The target was the Peptidase A2 domain-containing protein from Archaea.

Target sequence: MARIRLYNPCDHSKLLDMELLVDTGSTYTWVRREKLEMLGIKPVDRRRFRTIEGEVIEREIGEAIVEYLGKRAITIVVFAEKKDHEVLGLHALVDLGLEVDPVTKLLREAEAIPAL

Starting nanobody, numbered sequentially along the chain: EVQLVESGGGVVQPGGSLRLSCAASGFTFRFWDMSWVRQAPGKGPEWVSSISPIGGHTLYADSVKGRFTISRDNSKNTLYLQMNSLRPEDTALYYCARDDFIDIYRPGGGTYDHSSQGTLVTVSS

Predicted complex (target, then binder):
């Protein structure tokens, strides 16, 4: 779990502190629709997703600013329904410059090394 | 209608550089992961590189790491591939593709729902 802050990218006074399960197996970040709506975040598109069980579902997506450890990044958020899990996904971690420490299982700043 | 149109291919000597471009239209480009794929003569398709919607997460095949750079300009709906230190084995038809990431628990196993026709890159003396 990571304690993060989400912002409406169009109105930074609209924010929410929350805990999300860190899941590098999820490409995108999933946040409950009600929380995104409370922040005033509007859906911009719809995407198809395949669940681990093989079901294809459709969900709306939008943009949010995520903040953790003083770092902020714009990231894609999926409008999660009640049965979906809320997770902090891989794209958000990378956009924040973070990785999962393999020993502690906690988030840490990603090492700044040249791409190889 | 989703359209991807690539350009920038050509003939270049070993050690040379090329920059490929892919112009996108008919969809909200900034919400889609994008990839470059190549196909050498007589071979199957080979994934080259991918980039996240915002552009912060880039991935490369081992064969091109350190030589190729993927980038995107979401204000121009354009995807790029800078290819440096080109080798004869980089000779292939290069095309861009829109990643259809519908596997929410299995990243990196993307399927492509749309791709461009391809531009030929030939690396020879």
């Amino acid at each position: 779990m990571a304690r993060i802050r989400l912002y409406n990218p169009c109105d930074h006074s609209k924010l929410l502190d929350m805990e999300l399960l860190v899941d590098t197996g999820s490409t995108y970040t999933w946040v409950r629709r009600e929380k995104l709506e409370m922040l005033g975040i509007k859906p911009v598109d719809r995407r198809r997703f395949r669940t681990i069980e093989g079901e294809v579902i459709e969900r709306e997506i939008g943009e949010a600013i995520v903040e953790y450890l003083g770092k902020r990044a714009i990231t894609i958020v999926v409008f999660a329904e009640k049965k979906d899990h809320e997770v902090l996904g891989l794209h958000a971690l990378v956009d924040l410059g973070l990785e999962v420490d393999p020993v502690t299982k906690l988030l840490r700043e990603a090492e700044a090394i040249p791409a190889l | 209608e989703v359209q991807l149109v690539e350009s920038g291919g050509g003939v270049v000597q070993p050690g040379g550089s090329l920059r490929l471009s892919c112009a996108a239209s008919g969809f909200t480009f900034r919400f889609w992961d994008m990839s470059w794929v190549r196909q050498a003569p007589g071979k199957g398709p080979e994934w080259v590189s991918s980039i996240s919607p915002i552009g912060g997460h880039t991935l490369y095949a081992d064969s091109v790491k350190g030589r190729f750079t993927i980038s995107r300009d979401n204000s121009k709906n354009t995807l790029y591939l800078q290819m440096n230190s080109l080798r004869p084995e980089d000779t292939a038809l290069y095309y861009c593709a829109r990643d259809d990431f519908i596997d929410i628990y299995r990243p990196g196993g993307g399927t492509y729902d749309h791709s461009s026709q391809g531009t030929l890159v030939t690396v020879s003396s």

All structures and outcomes described here were computed, and none was measured experimentally.

In the first step, the binder replacements R30→V and H57→T reduced predicted affinity for the target. In the starting design, R30 formed a salt bridge with target E63, while H57 lay against the helical target residues L90, H91 and V94 and hydrogen-bonded to H91. The variant could not be placed reliably on the target, so its contacts were unknown. Loss of the charge or of reach toward the helix may have been responsible, and the starting design remained the parent sequence.

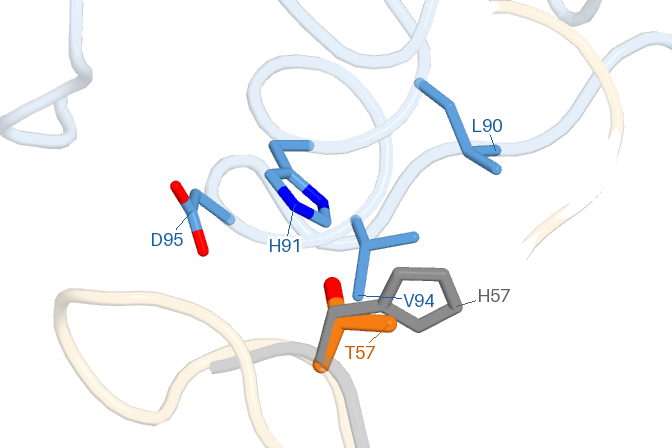
Binder H57→T, overlaid on the earlier pose near target L90, H91, V94 and D95, with the old side chain gray, the new one orange and target residues blue. In every panel, a dashed line is a polar contact in that particular model; some don't hold up in repeat predictions, and the text doesn't count them.

Predicted affinity after W32→Y and D100→L was reduced. Binder W32 had rested on target R47, and binder D100 had paired with target R48. No dependable pose emerged, but a smaller ring and the removal of an acid plausibly suited this basic strand less well.

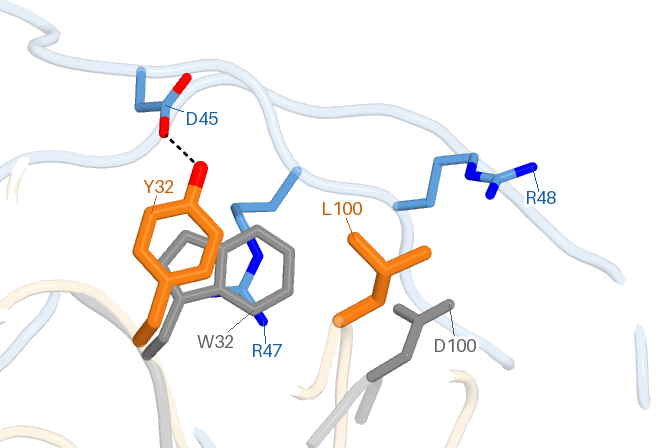
Binder W32→Y and D100→L with target D45, R47 and R48.

According to the prediction, the variant carrying W32→V and R106→L bound worse than the parent sequence. Besides shortening the side chain beside target R47, this step altered binder R106, which had touched target I52 and shared a backbone hydrogen bond with target G25. The binding geometry was again uncertain, and neither replacement could be blamed individually.

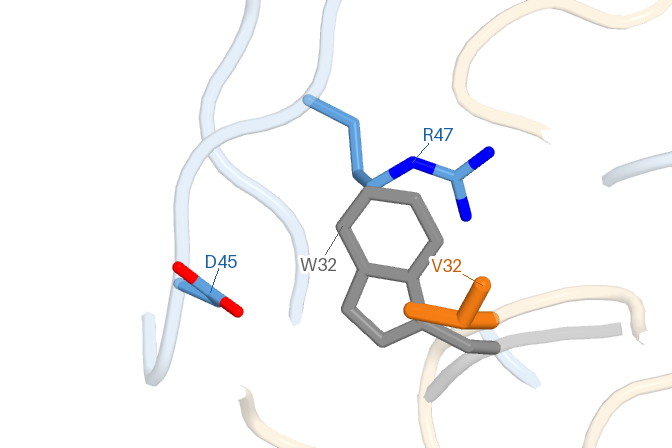
Binder W32→V with target D45 and R47.

Under F31→V and F101→V, the modelled affinity moved sharply upward. Like the phenylalanine before it, binder V31 contacted target V44, I61, E63 and I76 and made a backbone hydrogen bond to R47, although it exchanged target G62 for D45. At binder position 101, phenylalanine had leaned on target T27, whereas valine lay against target R48, F49, R50 and V56. Binder D33 also gained a salt bridge with target R47, which binder I102 now touched as well. The smaller, β-branched side chains may have let both loops settle against the target strands. The pair was carried forward as the new parent sequence.

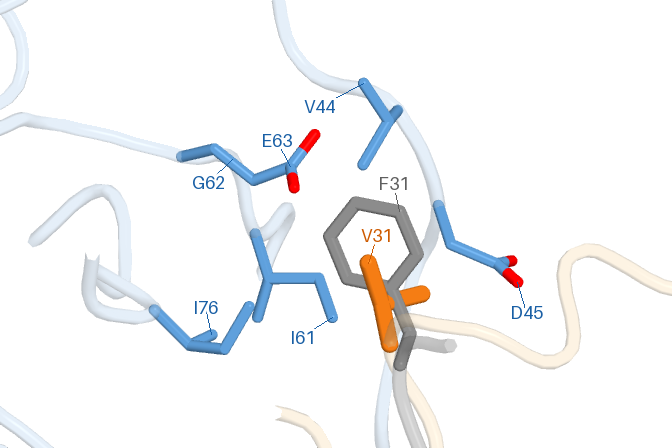
Binder F31→V with target V44, D45, I61, G62, E63 and I76.

The combination of I54→F, I102→H and Y105→H was predicted to be unfavorable for binding. Binder F54 kept target I74 but left D95 for E63, T75 and I76. Binder H102 retained the backbone bonds to target R48 and R50 and hydrogen-bonded to T27, while binder H105 kept target I52 but lost G25 and S26. Elsewhere, binder D103 lost its salt bridge with target R50, and binder V31 its bond to target R47. These losses suggested a disturbance extending beyond the replaced residues.

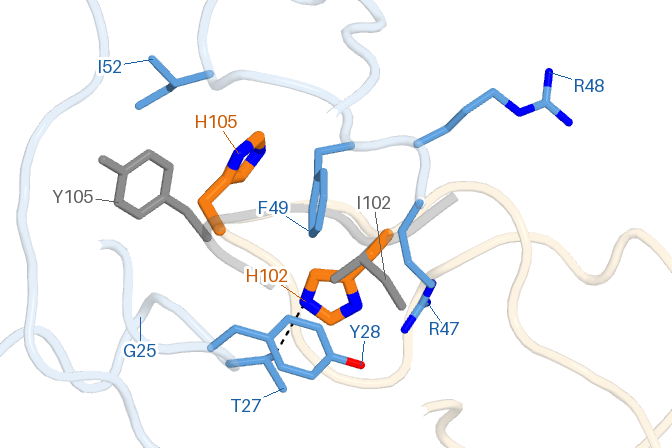
Binder I102→H and Y105→H with target G25, T27, Y28, R47, R48, F49 and I52.

The V31→N and I102→F substitutions lowered the computed affinity. Binder N31 preserved the backbone bond to target R47 but none of valine's packing, as might be expected of a polar amide on a largely hydrophobic patch. Binder F102 touched target Y28 and R47 without pairing with the backbone of R48 and R50, and the salt bridge from binder D33 disappeared. Either replacement could have accounted for the decline.

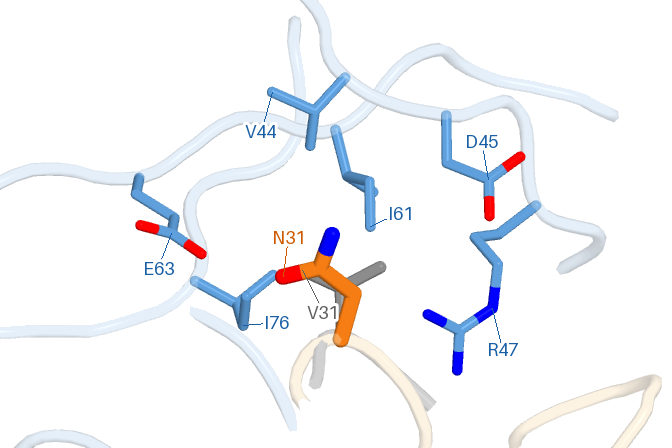
Binder V31→N with target V44, D45, R47, I61, E63 and I76.

Expected affinity after S52→N and I54→F was greatly reduced. Binder N52 contacted target H91 just as serine had, and binder F54 again left target D95 for the strand surface around I74. Added bulk may have been poorly accommodated, but the contacts did not explain so large a loss.

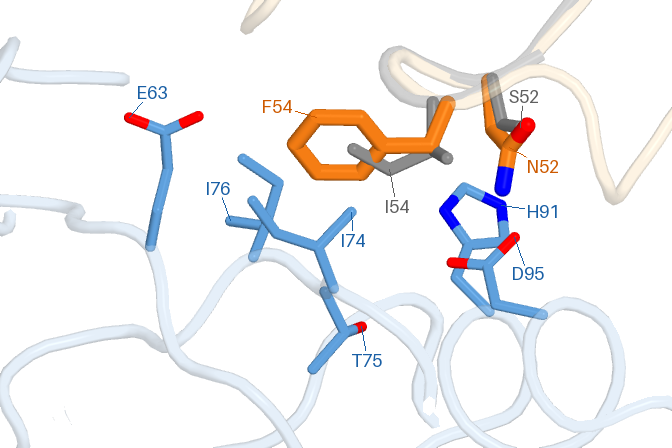
Binder I54→F and S52→N with target E63, I74, T75, I76, H91 and D95.

The H57→I and Y105→H variant was predicted to bind better than the parent sequence. Binder I57 met the same target residues as histidine, namely L90, H91 and V94, and an aliphatic side chain probably matched this largely nonpolar helical face better. Binder H105 again kept target I52 while giving up G25 and S26. Since Y105→H had also appeared in an unfavorable combination, its own effect was unresolved. Both replacements entered the parent sequence.

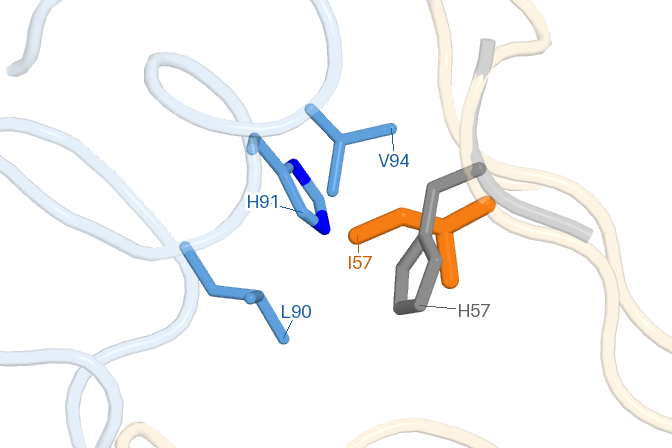
Binder H57→I with target L90, H91 and V94.

Under I57→L, V101→I and D113→E, predicted affinity rose substantially. Binder L57 and I101 kept the partners of their predecessors, so any benefit there presumably came from a closer fit. Binder D113 had made no consistent contact, whereas glutamate, longer by a methylene group, formed a salt bridge with target R48 as binder D100 relinquished its own. Binder T111 gained a hydrogen bond to target R50, although binder R30 and I102 lost packing against target E63 and R47, respectively. All three replacements were carried forward, with their contributions unseparated.

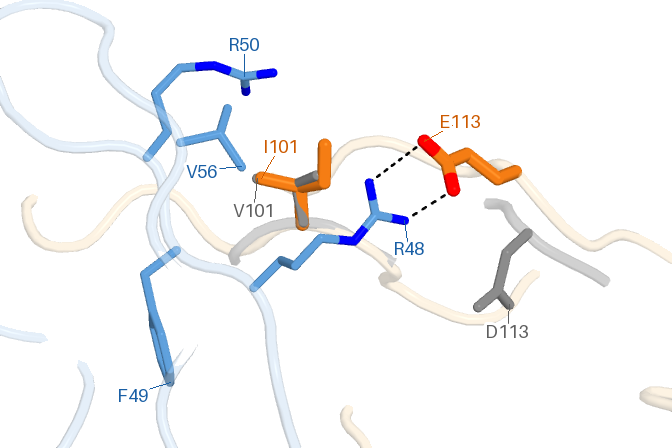
Binder V101→I and D113→E with target R48, F49, R50 and V56.

The D33→S and D103→R substitutions severely reduced the modelled affinity. Binder D33 had hydrogen-bonded to target Y28 and paired with R47, while binder D103 had paired with target R50 and made a backbone bond to T27. Both new side chains only grazed the target. Binder V31 also lost its backbone bond, and binder L57 its contact with target L90 and H91. Removing acids from an arginine-rich surface, and adding a positive charge, probably undermined charge complementarity.

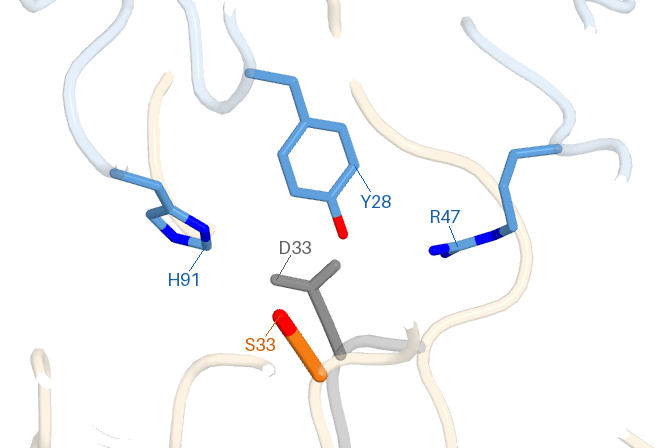
Binder D33→S with target Y28, R47 and H91.

Computed affinity after D33→M and S52→Q was much lower. Binder M33 merely brushed target Y28 and R47, having no carboxylate with which to reproduce the bonds of aspartate. Binder Q52 stayed on target H91 and hydrogen-bonded to Y28, but the pose shifted, with binder I54 leaving target D95 and binder I104 losing a backbone bond to target T27. The new hydrogen bond apparently could not compensate.

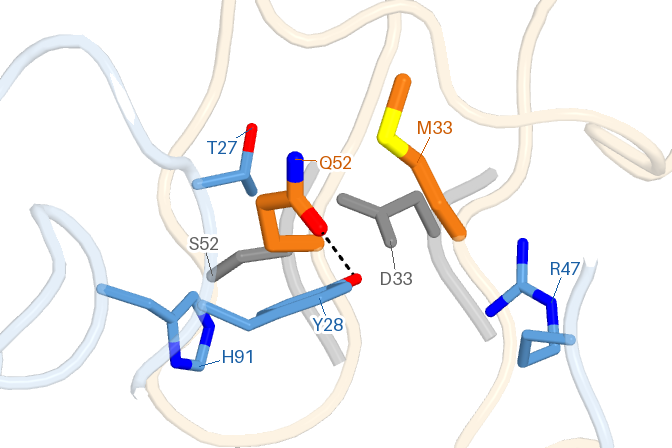
Binder S52→Q and D33→M with target T27, Y28, R47 and H91.

According to the prediction, the D99→E, I101→L and D103→E variant bound about as well as the parent sequence. Binder E99 kept the backbone bond to target R47, binder L101 covered the same patch as isoleucine, and binder E103 retained the salt bridge with target R50, though not the bond to T27. The pose shifted, adding some packing elsewhere and removing the hydrogen bond from binder T111. Preserving charge and hydrophobicity seemed to make these replacements tolerable, but they were not adopted.

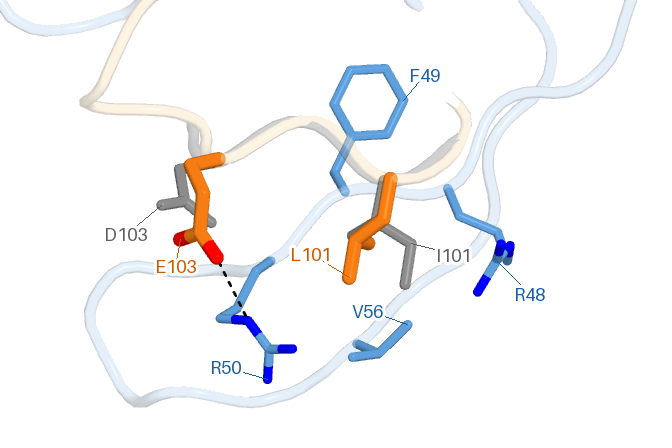
Binder I101→L and D103→E with target R48, F49, R50 and V56.

Under D33→Y and I101→V, the expected affinity fell steeply. Binder Y33 lay against target H91 and no longer bonded to Y28 or R47, whereas binder V101 kept the partners of isoleucine. Binder V31, L57 and P107 also lost interactions with target R47, V94 and L90, respectively. Because valine had served at position 101 in earlier parent sequences, removal of the aspartate was the likelier main cause.

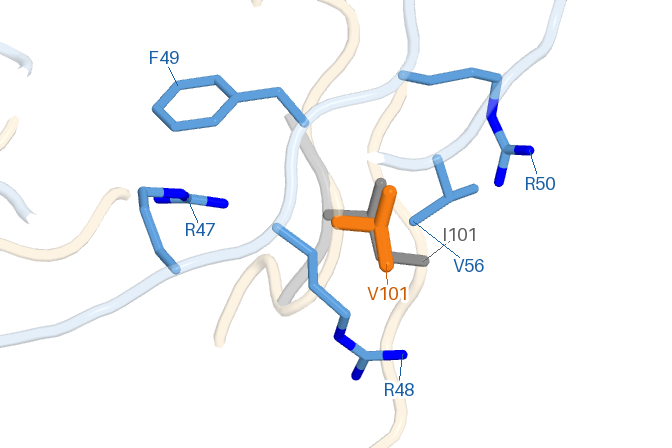
Binder I101→V with target R47, R48, F49, R50 and V56.

Together, I54→F, L57→I and R106→S were strongly unfavorable for predicted binding. Binder F54 once more traded target D95 for E63, T75 and I76, and binder I57 remained on the target helix. Binder R106 had only skimmed target G25 and T27, and serine stayed marginally in touch with T27. Every variant containing F54 had fared poorly, which suggested that its broader contact was a poorer fit, although it was never tested alone.

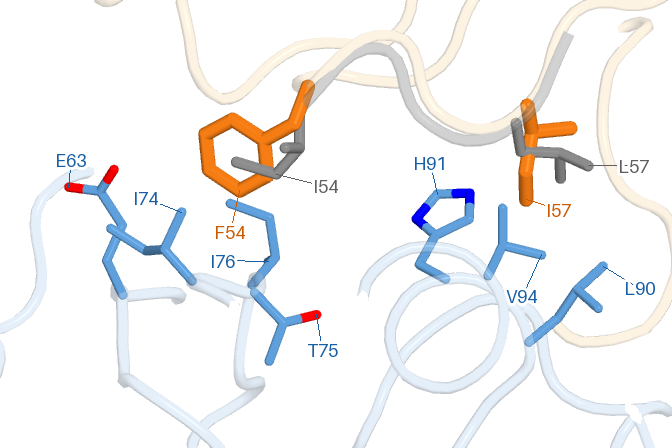
Binder L57→I and I54→F with target E63, I74, T75, I76, L90, H91 and V94.

The set W32→E, L57→Y and H105→Y was computed to be highly unfavorable for binding. Binder W32 had rested on target D45 and R47 and hydrogen-bonded to D45. Glutamate formed a salt bridge with R47 but brought a like charge close to D45. Binder Y57 kept the helical contacts, while binder Y105 exchanged target I52 and a bond to the G25 backbone for a hydrogen bond to D23 and packing against G25 and S26. The pose shifted, and binder P107 left target L90. Repulsion at position 32 and bulk at position 57 may both have contributed, and the parent sequence was retained.

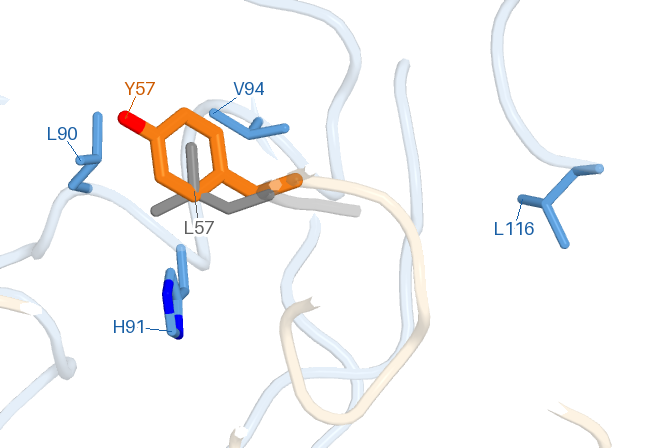
Binder L57→Y with target L90, H91, V94 and L116.

The best design overall thus differed from the start by F31→V, H57→L, F101→I, Y105→H and D113→E. It was predicted to bind far better than the starting nanobody, and its interface was modelled with confidence.

Final sequence: EVQLVESGGGVVQPGGSLRLSCAASGFTFRVWDMSWVRQAPGKGPEWVSSISPIGGLTLYADSVKGRFTISRDNSKNTLYLQMNSLRPEDTALYYCARDDIIDIHRPGGGTYEHSSQGTLVTVSS

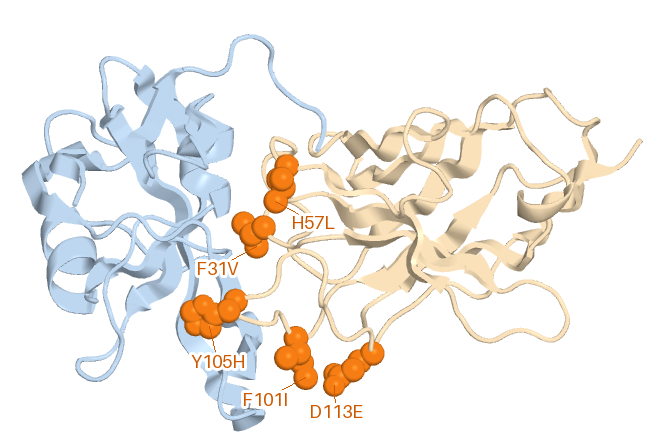
The final complex, with the target pale blue, the binder pale orange and the side chains that differ from the start shown as orange spheres.

The predictions favored a binder that met the target's R47, R48 and R50 with acidic side chains, supplied by D33, E113 and D103, respectively. Every variant lacking aspartate at binder position 33 fared far worse, whereas glutamate was tolerated at 99 and 103. Binder I102 and I104 anchored their loop through backbone pairing around target R48 and R50, binder R30 paired with target E63, and binder W32 spanned target D45 and R47. On the nonpolar patches, the models preferred aliphatic binder residues: valine at 31 against target V44, I61 and I76, isoleucine at 54 against target I74, leucine at 57 on the target helix, and isoleucine or leucine at 101 beside target F49 and V56. Since replacements were always made in groups, these preferences remained inferences. With that reservation, the predictions argued against aromatic bulk at binder positions 31, 54, 57, 101 and 102, a polar residue at 31, an acid beside target D45, and the loss or reversal of the negative charges facing the target's arginines.